The binder covers a largely helical surface of a sigma factor-like helix-turn-helix DNA-binding protein from Morganellaceae, where greasy side chains lie among charged ones.

Target sequence: MTDHDRICIGALAQLFPELSPAEQQVVILNAVMNMSTKGIAKYRGVEVTSIETVFLRARKKLNCQTINELRGVVNLRIMARQFLPSEKALLSLEL

Starting binder, a nanobody: EVQLVESGGGVVQPGGSLRLSCVASRISYRLLLMAWYRQTPGNQRDWLATISLLGNTNYADSVKGRFTVSRDNAKNTVYLQMNSLRPEDTALYYCRDVYRDYWGQGTLVTVSS

Co-folded model of the target and the binder:
Amino acid sequence: MTDHDRICIGALAQLFPELSPAEQQVVILNAVMNMSTKGIAKYRGVEVTSIETVFLRARKKLNCQTINELRGVVNLRIMARQFLPSEKALLSLEL
Amino acid sequence: EVQLVESGGGVVQPGGSLRLSCVASRISYRLLLMAWYRQTPGNQRDWLATISLLGNTNYADSVKGRFTVSRDNAKNTVYLQMNSLRPEDTALYYCRDVYRDYWGQGTLVTVSS
């Protein structure tokens, strides 16, 4: 993991203010860097069960039932940041 | 461009309540993911609450049970209801458009006797 990767992860974490710093890192490593639960545990120097607890907390905060849904929400926020700059696009999302 | 304007700050006694508002200046603009923060001098802005377009909310532990975020999408407005205020809640309060990283100017809340 390069210094540029760490900076980018930090920038992406700003999209998830409701998540703790640990939750932000774990969900981004999983959804964007495609790291497994074991890989993340090794990278952070913690037990796998610790990472599983972090995923559970993040899923509750983002209202997701599965890790696959969590990955989807994470990637959707990142993509939306890239593609929702115009007022016209945002107006079309009225409910 | 969207401009965010916070209002509703003021001076209140401990145990009191205030309701803050955050208005988006473009009337037809749909607020999506919005958040409230606060800041004391010399410190970073602290996240307090987030509300999604459909009303899903999250709160920082420090304010859970005392603060409530809500929204009125027809008015392009997000609210922060603050109850049981403490001197430690004294801060400049900001709303943020999370996707665009737009911030308002802040509204000052002072809790003192």

At the outset, the nanobody meets target L15, R77, A80 and R81 on helices and P17, E18 and L84 in loops, among others. Numbering is sequential along each chain, not by an antibody scheme. Every structure and outcome here is computed, with no experiment behind it. Mutations are always in the binder, and each candidate is built on and compared with the running best.

## Candidate 1

Q: Do N to S at position 58 and V to W at 98 strengthen the hold on the target?

A: No, predicted binding gets weaker. N58 in CDR2 lay against target E18 and K61, and V98 in CDR3 against target L15 and P17. The candidate has no reliable pose, so either lost reach or added bulk could be responsible.

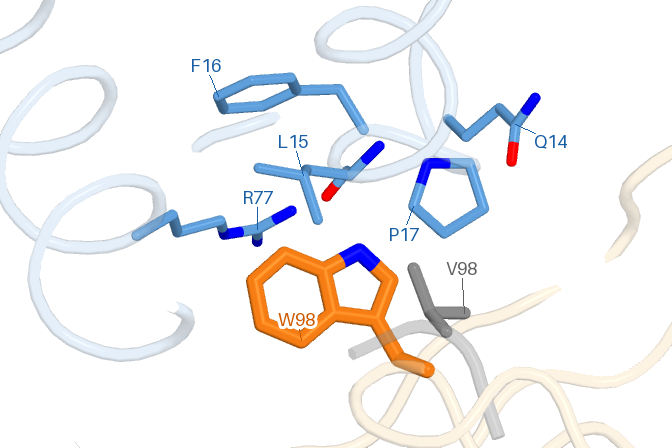
V to W at 98 near target L15 and P17, with the old side chain gray, the new orange and target residues blue. In every panel, a dashed line is a polar contact in that particular model; the text follows the consensus of the predictions, so the two can differ.

## Candidate 2

Q: Which way does affinity move with R to S at position 26 and R to I at 30?

A: Downward, by prediction. Neither CDR1 arginine had a steady contact, and no dependable pose emerges, so contacts leave this unexplained.

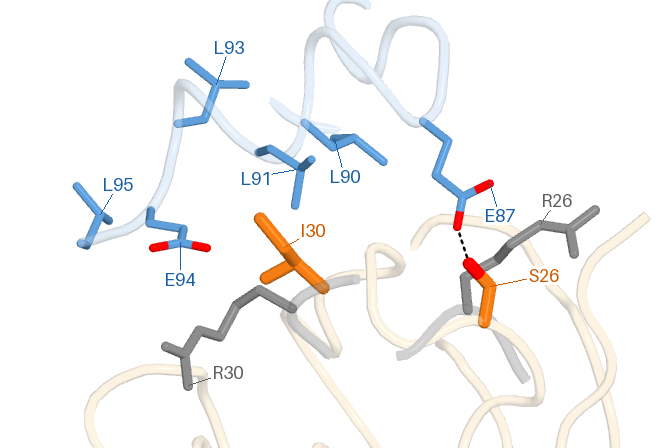
R to S at 26 and R to I at 30, with target E87, L90 and E94.

## Candidate 3

Q: How do S to R at position 28, N to Y at 58 and V to L at 98 affect recognition?

A: Predicted recognition improves, and all three carry forward. R28 in CDR1 reaches target L93 and E94, where serine had no steady partner. Y58 keeps target E18 and trades K61, hydrogen bond included, for L62. L98 keeps target P17 but leaves L15.

The pose shifts: binder R26 forms a salt bridge with target E94, binder T50 hydrogen-bonds to target E18, and binder R96 loses its bond to target Q14. The wider footprint may help, but no single mutation can take the credit.

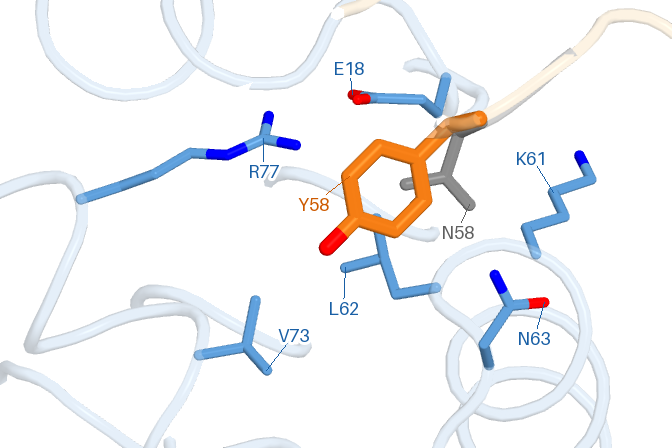
N to Y at 58 near target E18, K61 and L62, with the old binder laid onto the new pose.

## Candidate 4

Q: Could L to P at position 33 weaken the interaction?

A: Yes, it likely weakens it greatly. L33 in CDR1 rested against target R77, and the candidate finds no convincing pose. Proline is shorter and lacks a backbone NH, so it may both remove that contact and distort the chain.

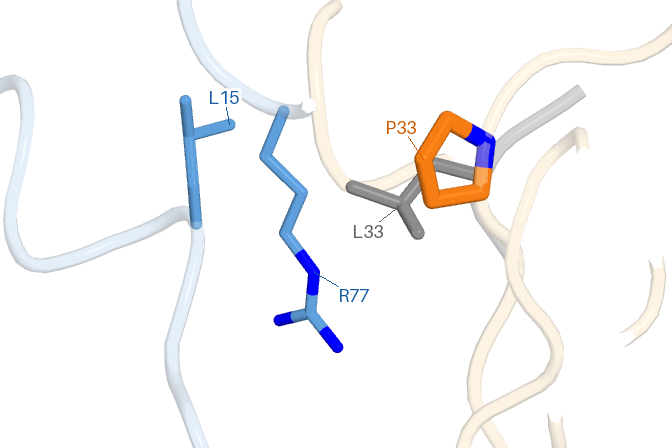
L to P at 33 near target L15 and R77, laid onto the earlier pose.

## Candidate 5

Q: Does L to F at position 53 strengthen the hold?

A: No, modelled binding gets weaker. L53 in CDR2 only grazed target A80, and phenylalanine makes no steady contact. In this setting, the ring apparently finds nothing to rest on.

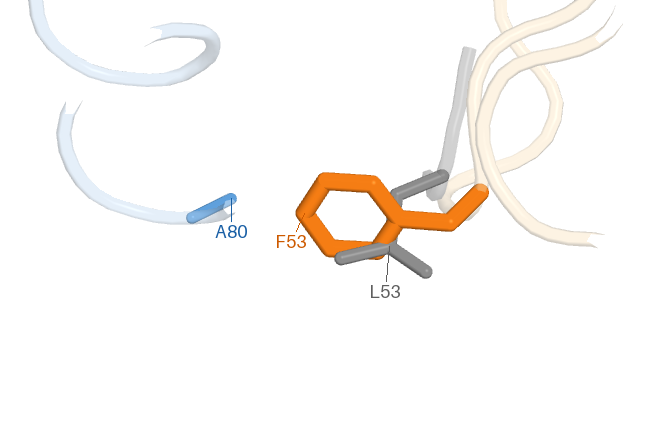
L to F at 53, with target A80.

## Candidate 6

Q: Where does affinity go with R to S at position 28, L to Y at 98 and Y to F at 102?

A: Sharply downward, in the prediction. R28 touched target L93 and E94, L98 touched target P17, and Y102 in CDR3 hydrogen-bonded to target E87. Phenylalanine lacks tyrosine's hydroxyl, but with three changes and no trustworthy pose, the cause stays open.

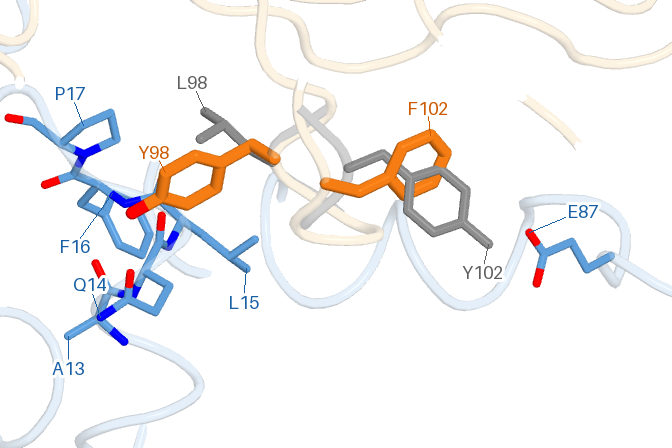
L to Y at 98 and Y to F at 102 near target P17 and E87, laid onto the earlier pose.

## Candidate 7

Q: What does Y to W at position 99 do to recognition?

A: Predicted recognition suffers badly. Y99 in CDR3 nestled against target L15, R81 and L84 and hydrogen-bonded to the backbone of target R77. Tryptophan keeps these and adds target A80, but the bond from its own backbone to target R81 disappears. The pose shifts, and binder R26 leaves target E94. The larger ring may push the loop out of register.

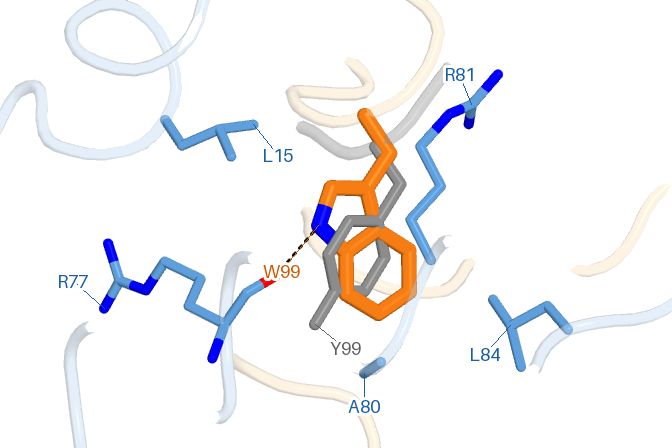
Y to W at 99 among target L15, R77, A80, R81 and L84.

## Candidate 8

Q: Could R to E at position 96 weaken the interaction?

A: Yes, a large weakening is expected, with no reliable pose. R96 in CDR3 merely brushed target Q14, which hardly explains the loss. Reversing the charge might disturb the loop or its electrostatic surroundings.

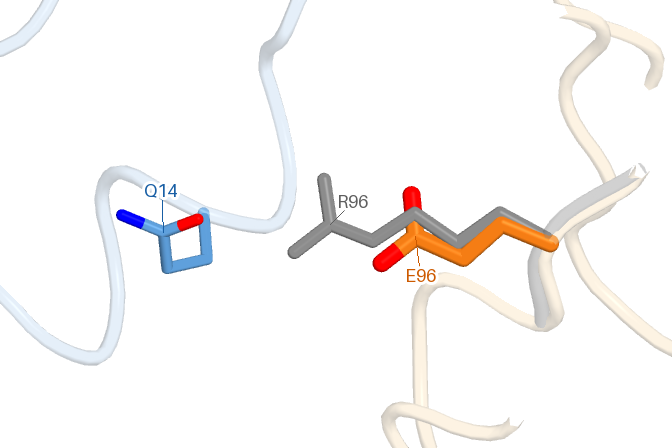
R to E at 96 near target Q14, laid onto the earlier pose.

## Candidate 9

Q: Do L to N at position 98 and Y to F at 99 strengthen the hold?

A: No, computed binding gets far weaker, and the pose is uncertain. Polar asparagine plausibly suits target P17 less than leucine did, and phenylalanine has no hydroxyl to offer the backbone of target R77. Either could matter.

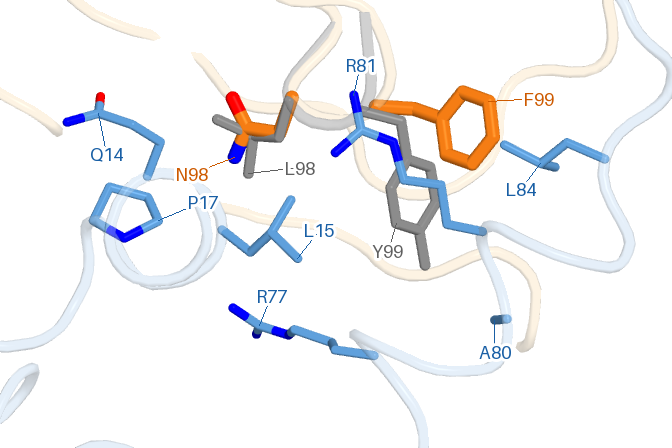
L to N at 98 and Y to F at 99 near target P17, R77 and R81, laid onto the earlier pose.

## Candidate 10

Q: Which direction does affinity move with L to S at position 32?

A: Upward, by prediction, and S32 carries forward. Both side chains at this CDR1 position touch target L84, while the backbone of binder T57 gains a hydrogen bond to target N63. The smaller residue may let the binder settle more comfortably.

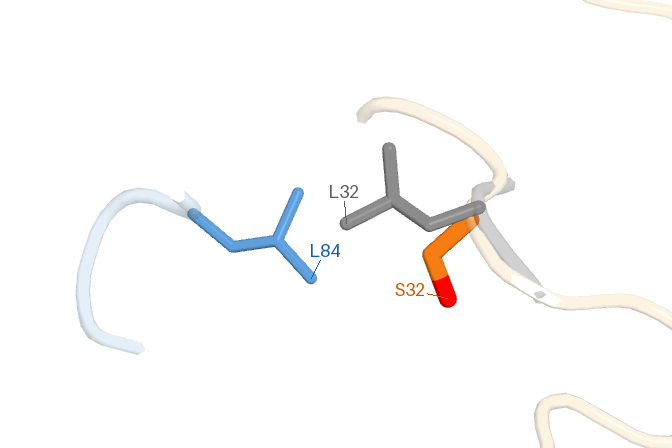
L to S at 32 beside target L84.

## Candidate 11

Q: With S32 in place, how does Y to W at position 99 affect recognition?

A: Modelled recognition again suffers badly. Tryptophan keeps tyrosine's packing and adds target A80, yet once more the backbone bond to target R81 goes. The repetition suggests that this bond's geometry matters more than extra contact area.

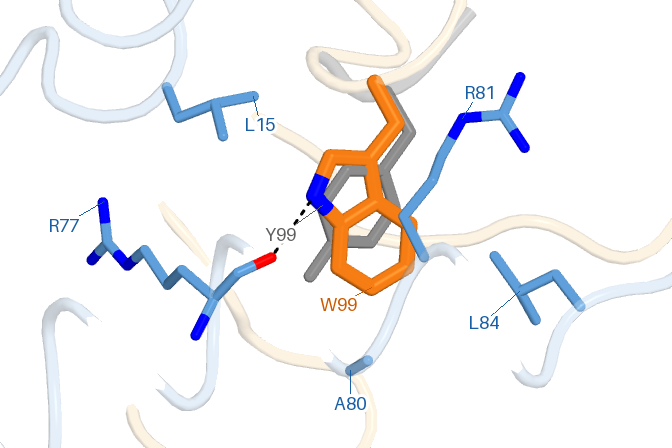
Y to W at 99, with target L15, R77, A80, R81 and L84.

## Candidate 12

Q: Could R to T at position 26 and R to Y at 100 weaken the interaction?

A: Yes, they likely weaken it severely. R26 formed a salt bridge with target E94, and R100 in CDR3 hydrogen-bonded to the backbone of target P85. Both positive charges go and no credible pose remains, so their shares cannot be separated.

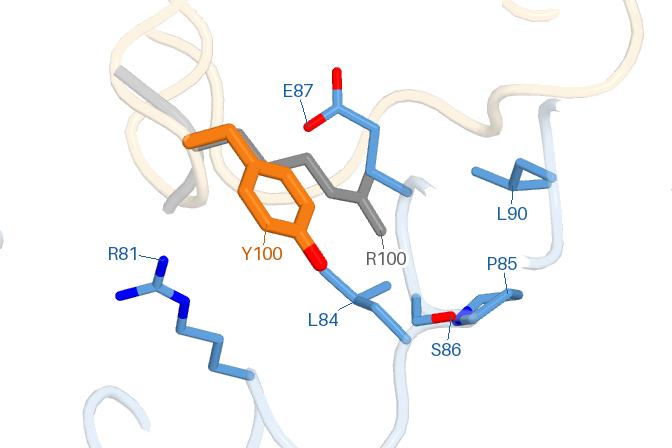
R to Y at 100 near target L84, P85 and E87, laid onto the earlier pose.

## Candidate 13

Q: Do R to E at position 28, L to Y at 98 and R to V at 100 strengthen the hold?

A: No, predicted binding gets much weaker, with no settled pose. R28 lay against target L93 and E94, where glutamate could be repelled. Tyrosine may crowd target P17, and valine's side chain cannot replace the bond to target P85. Any of these could contribute.

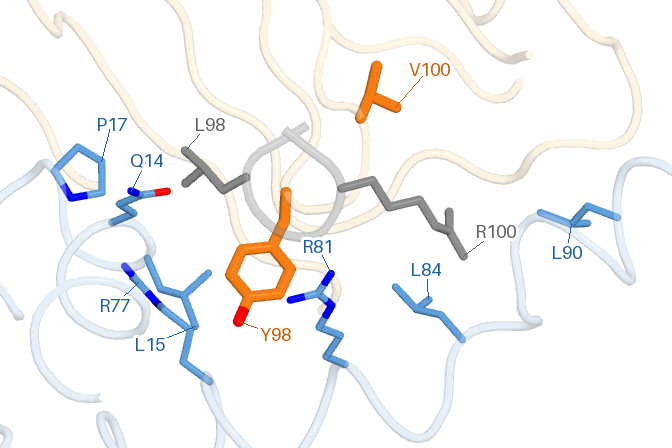
L to Y at 98 and R to V at 100 near target P17 and L84, laid onto the earlier pose.

## Candidate 14

Q: Which way does affinity move with S to D at position 52?

A: Upward, as computed, and D52 carries forward. Neither residue at this CDR2 position steadily touches the target. Binder R28 even stops packing against target E94, and binder T57 loses its bond to target N63, so contacts do not explain the gain.

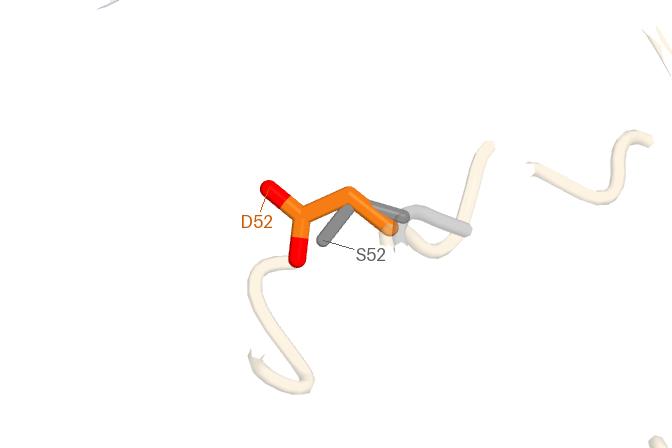
S to D at 52, with no target residue close enough to draw.

## Candidate 15

Q: What do Y to L at position 29 and L to F at 53 do to recognition?

A: Predicted recognition improves, and both carry forward. Position 29 in CDR1 has no steady contact before or after. F53 now lies against target L76 and A80, a greasy patch that leucine scarcely reached. Binder R28 gains target L90 and binder L33 gains target L15, while the R26 salt bridge and Y102's contacts with target E87 go.

Phenylalanine alone fared worse in candidate 5, so its fit may depend on L29, S32 or D52.

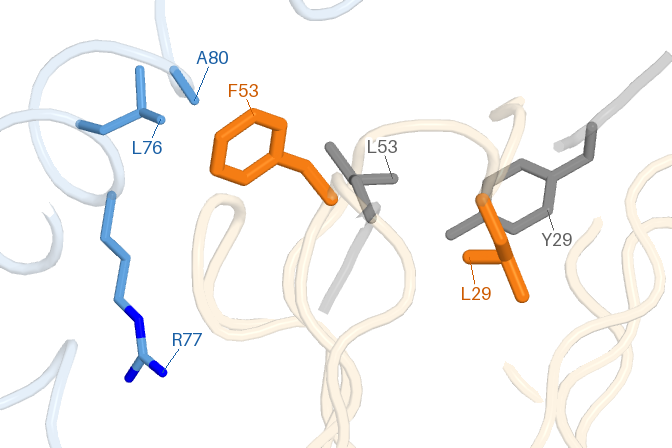
L to F at 53 and Y to L at 29, with target L76, R77 and A80.

## Candidate 16

Q: Could R to K at position 100 weaken the interaction?

A: Yes, it likely weakens it. R100 rested on target L84, whereas lysine has no steady contact. Binder L31 picks up target L84, but binder Y99 loses target A80. Charge is preserved, so arginine's longer reach and flat tip probably matter.

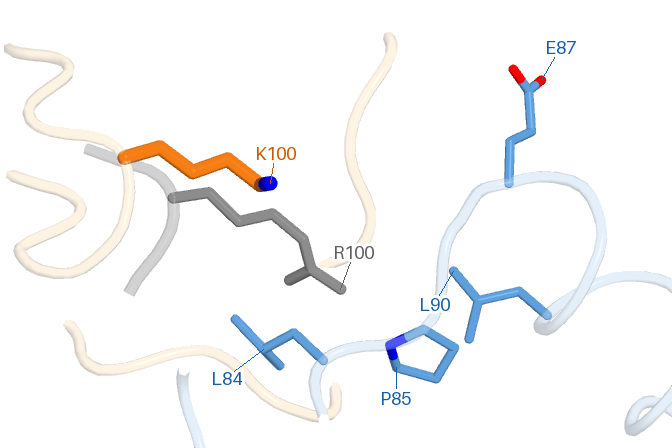
R to K at 100 near target L84, P85, E87 and L90.

## What the predictions favor

Candidate 15 is the best overall, with a confidently modelled interface and predicted binding far better than at the start.

Final sequence: EVQLVESGGGVVQPGGSLRLSCVASRIRLRLSLMAWYRQTPGNQRDWLATIDFLGNTYYADSVKGRFTVSRDNAKNTVYLQMNSLRPEDTALYYCRDLYRDYWGQGTLVTVSS

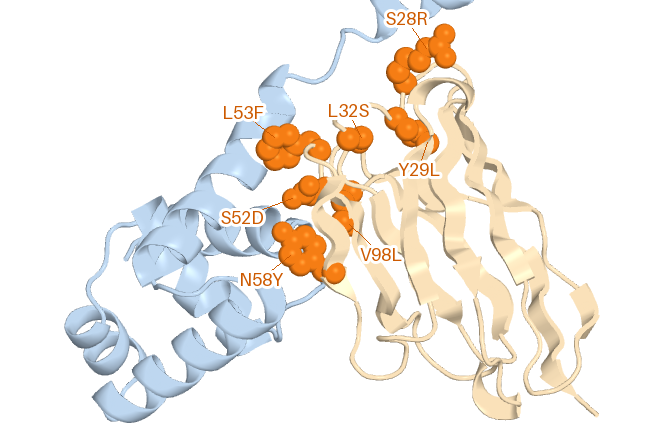
The final complex, with the target pale blue, the binder pale orange and side chains changed from the start as orange spheres.

The predictions favor tyrosine at binder position 99, set among target L15, R77, A80, R81 and L84 and hydrogen-bonded to R77 and R81. Beside it, they favor leucine at 33 against target L15 and R77, and arginine at 100 against target L84.

Around target P17 and E18, the best design uses framework W47, a hydrogen-bonding T50, aromatic Y58 and aliphatic L98. At the edges, binder I27 meets target E87, R28 meets target L90, and F53 covers target L76 and A80, though that ring's value depends on context. Small S32 and acidic D52 are also favored, perhaps indirectly.

The predictions argue against tryptophan at 99, proline at 33, glutamate at 96 and lysine at 100. Aromatic or polar residues at 98, and removal of arginine at 26 or 28, also fare poorly, but only ever appear alongside other mutations.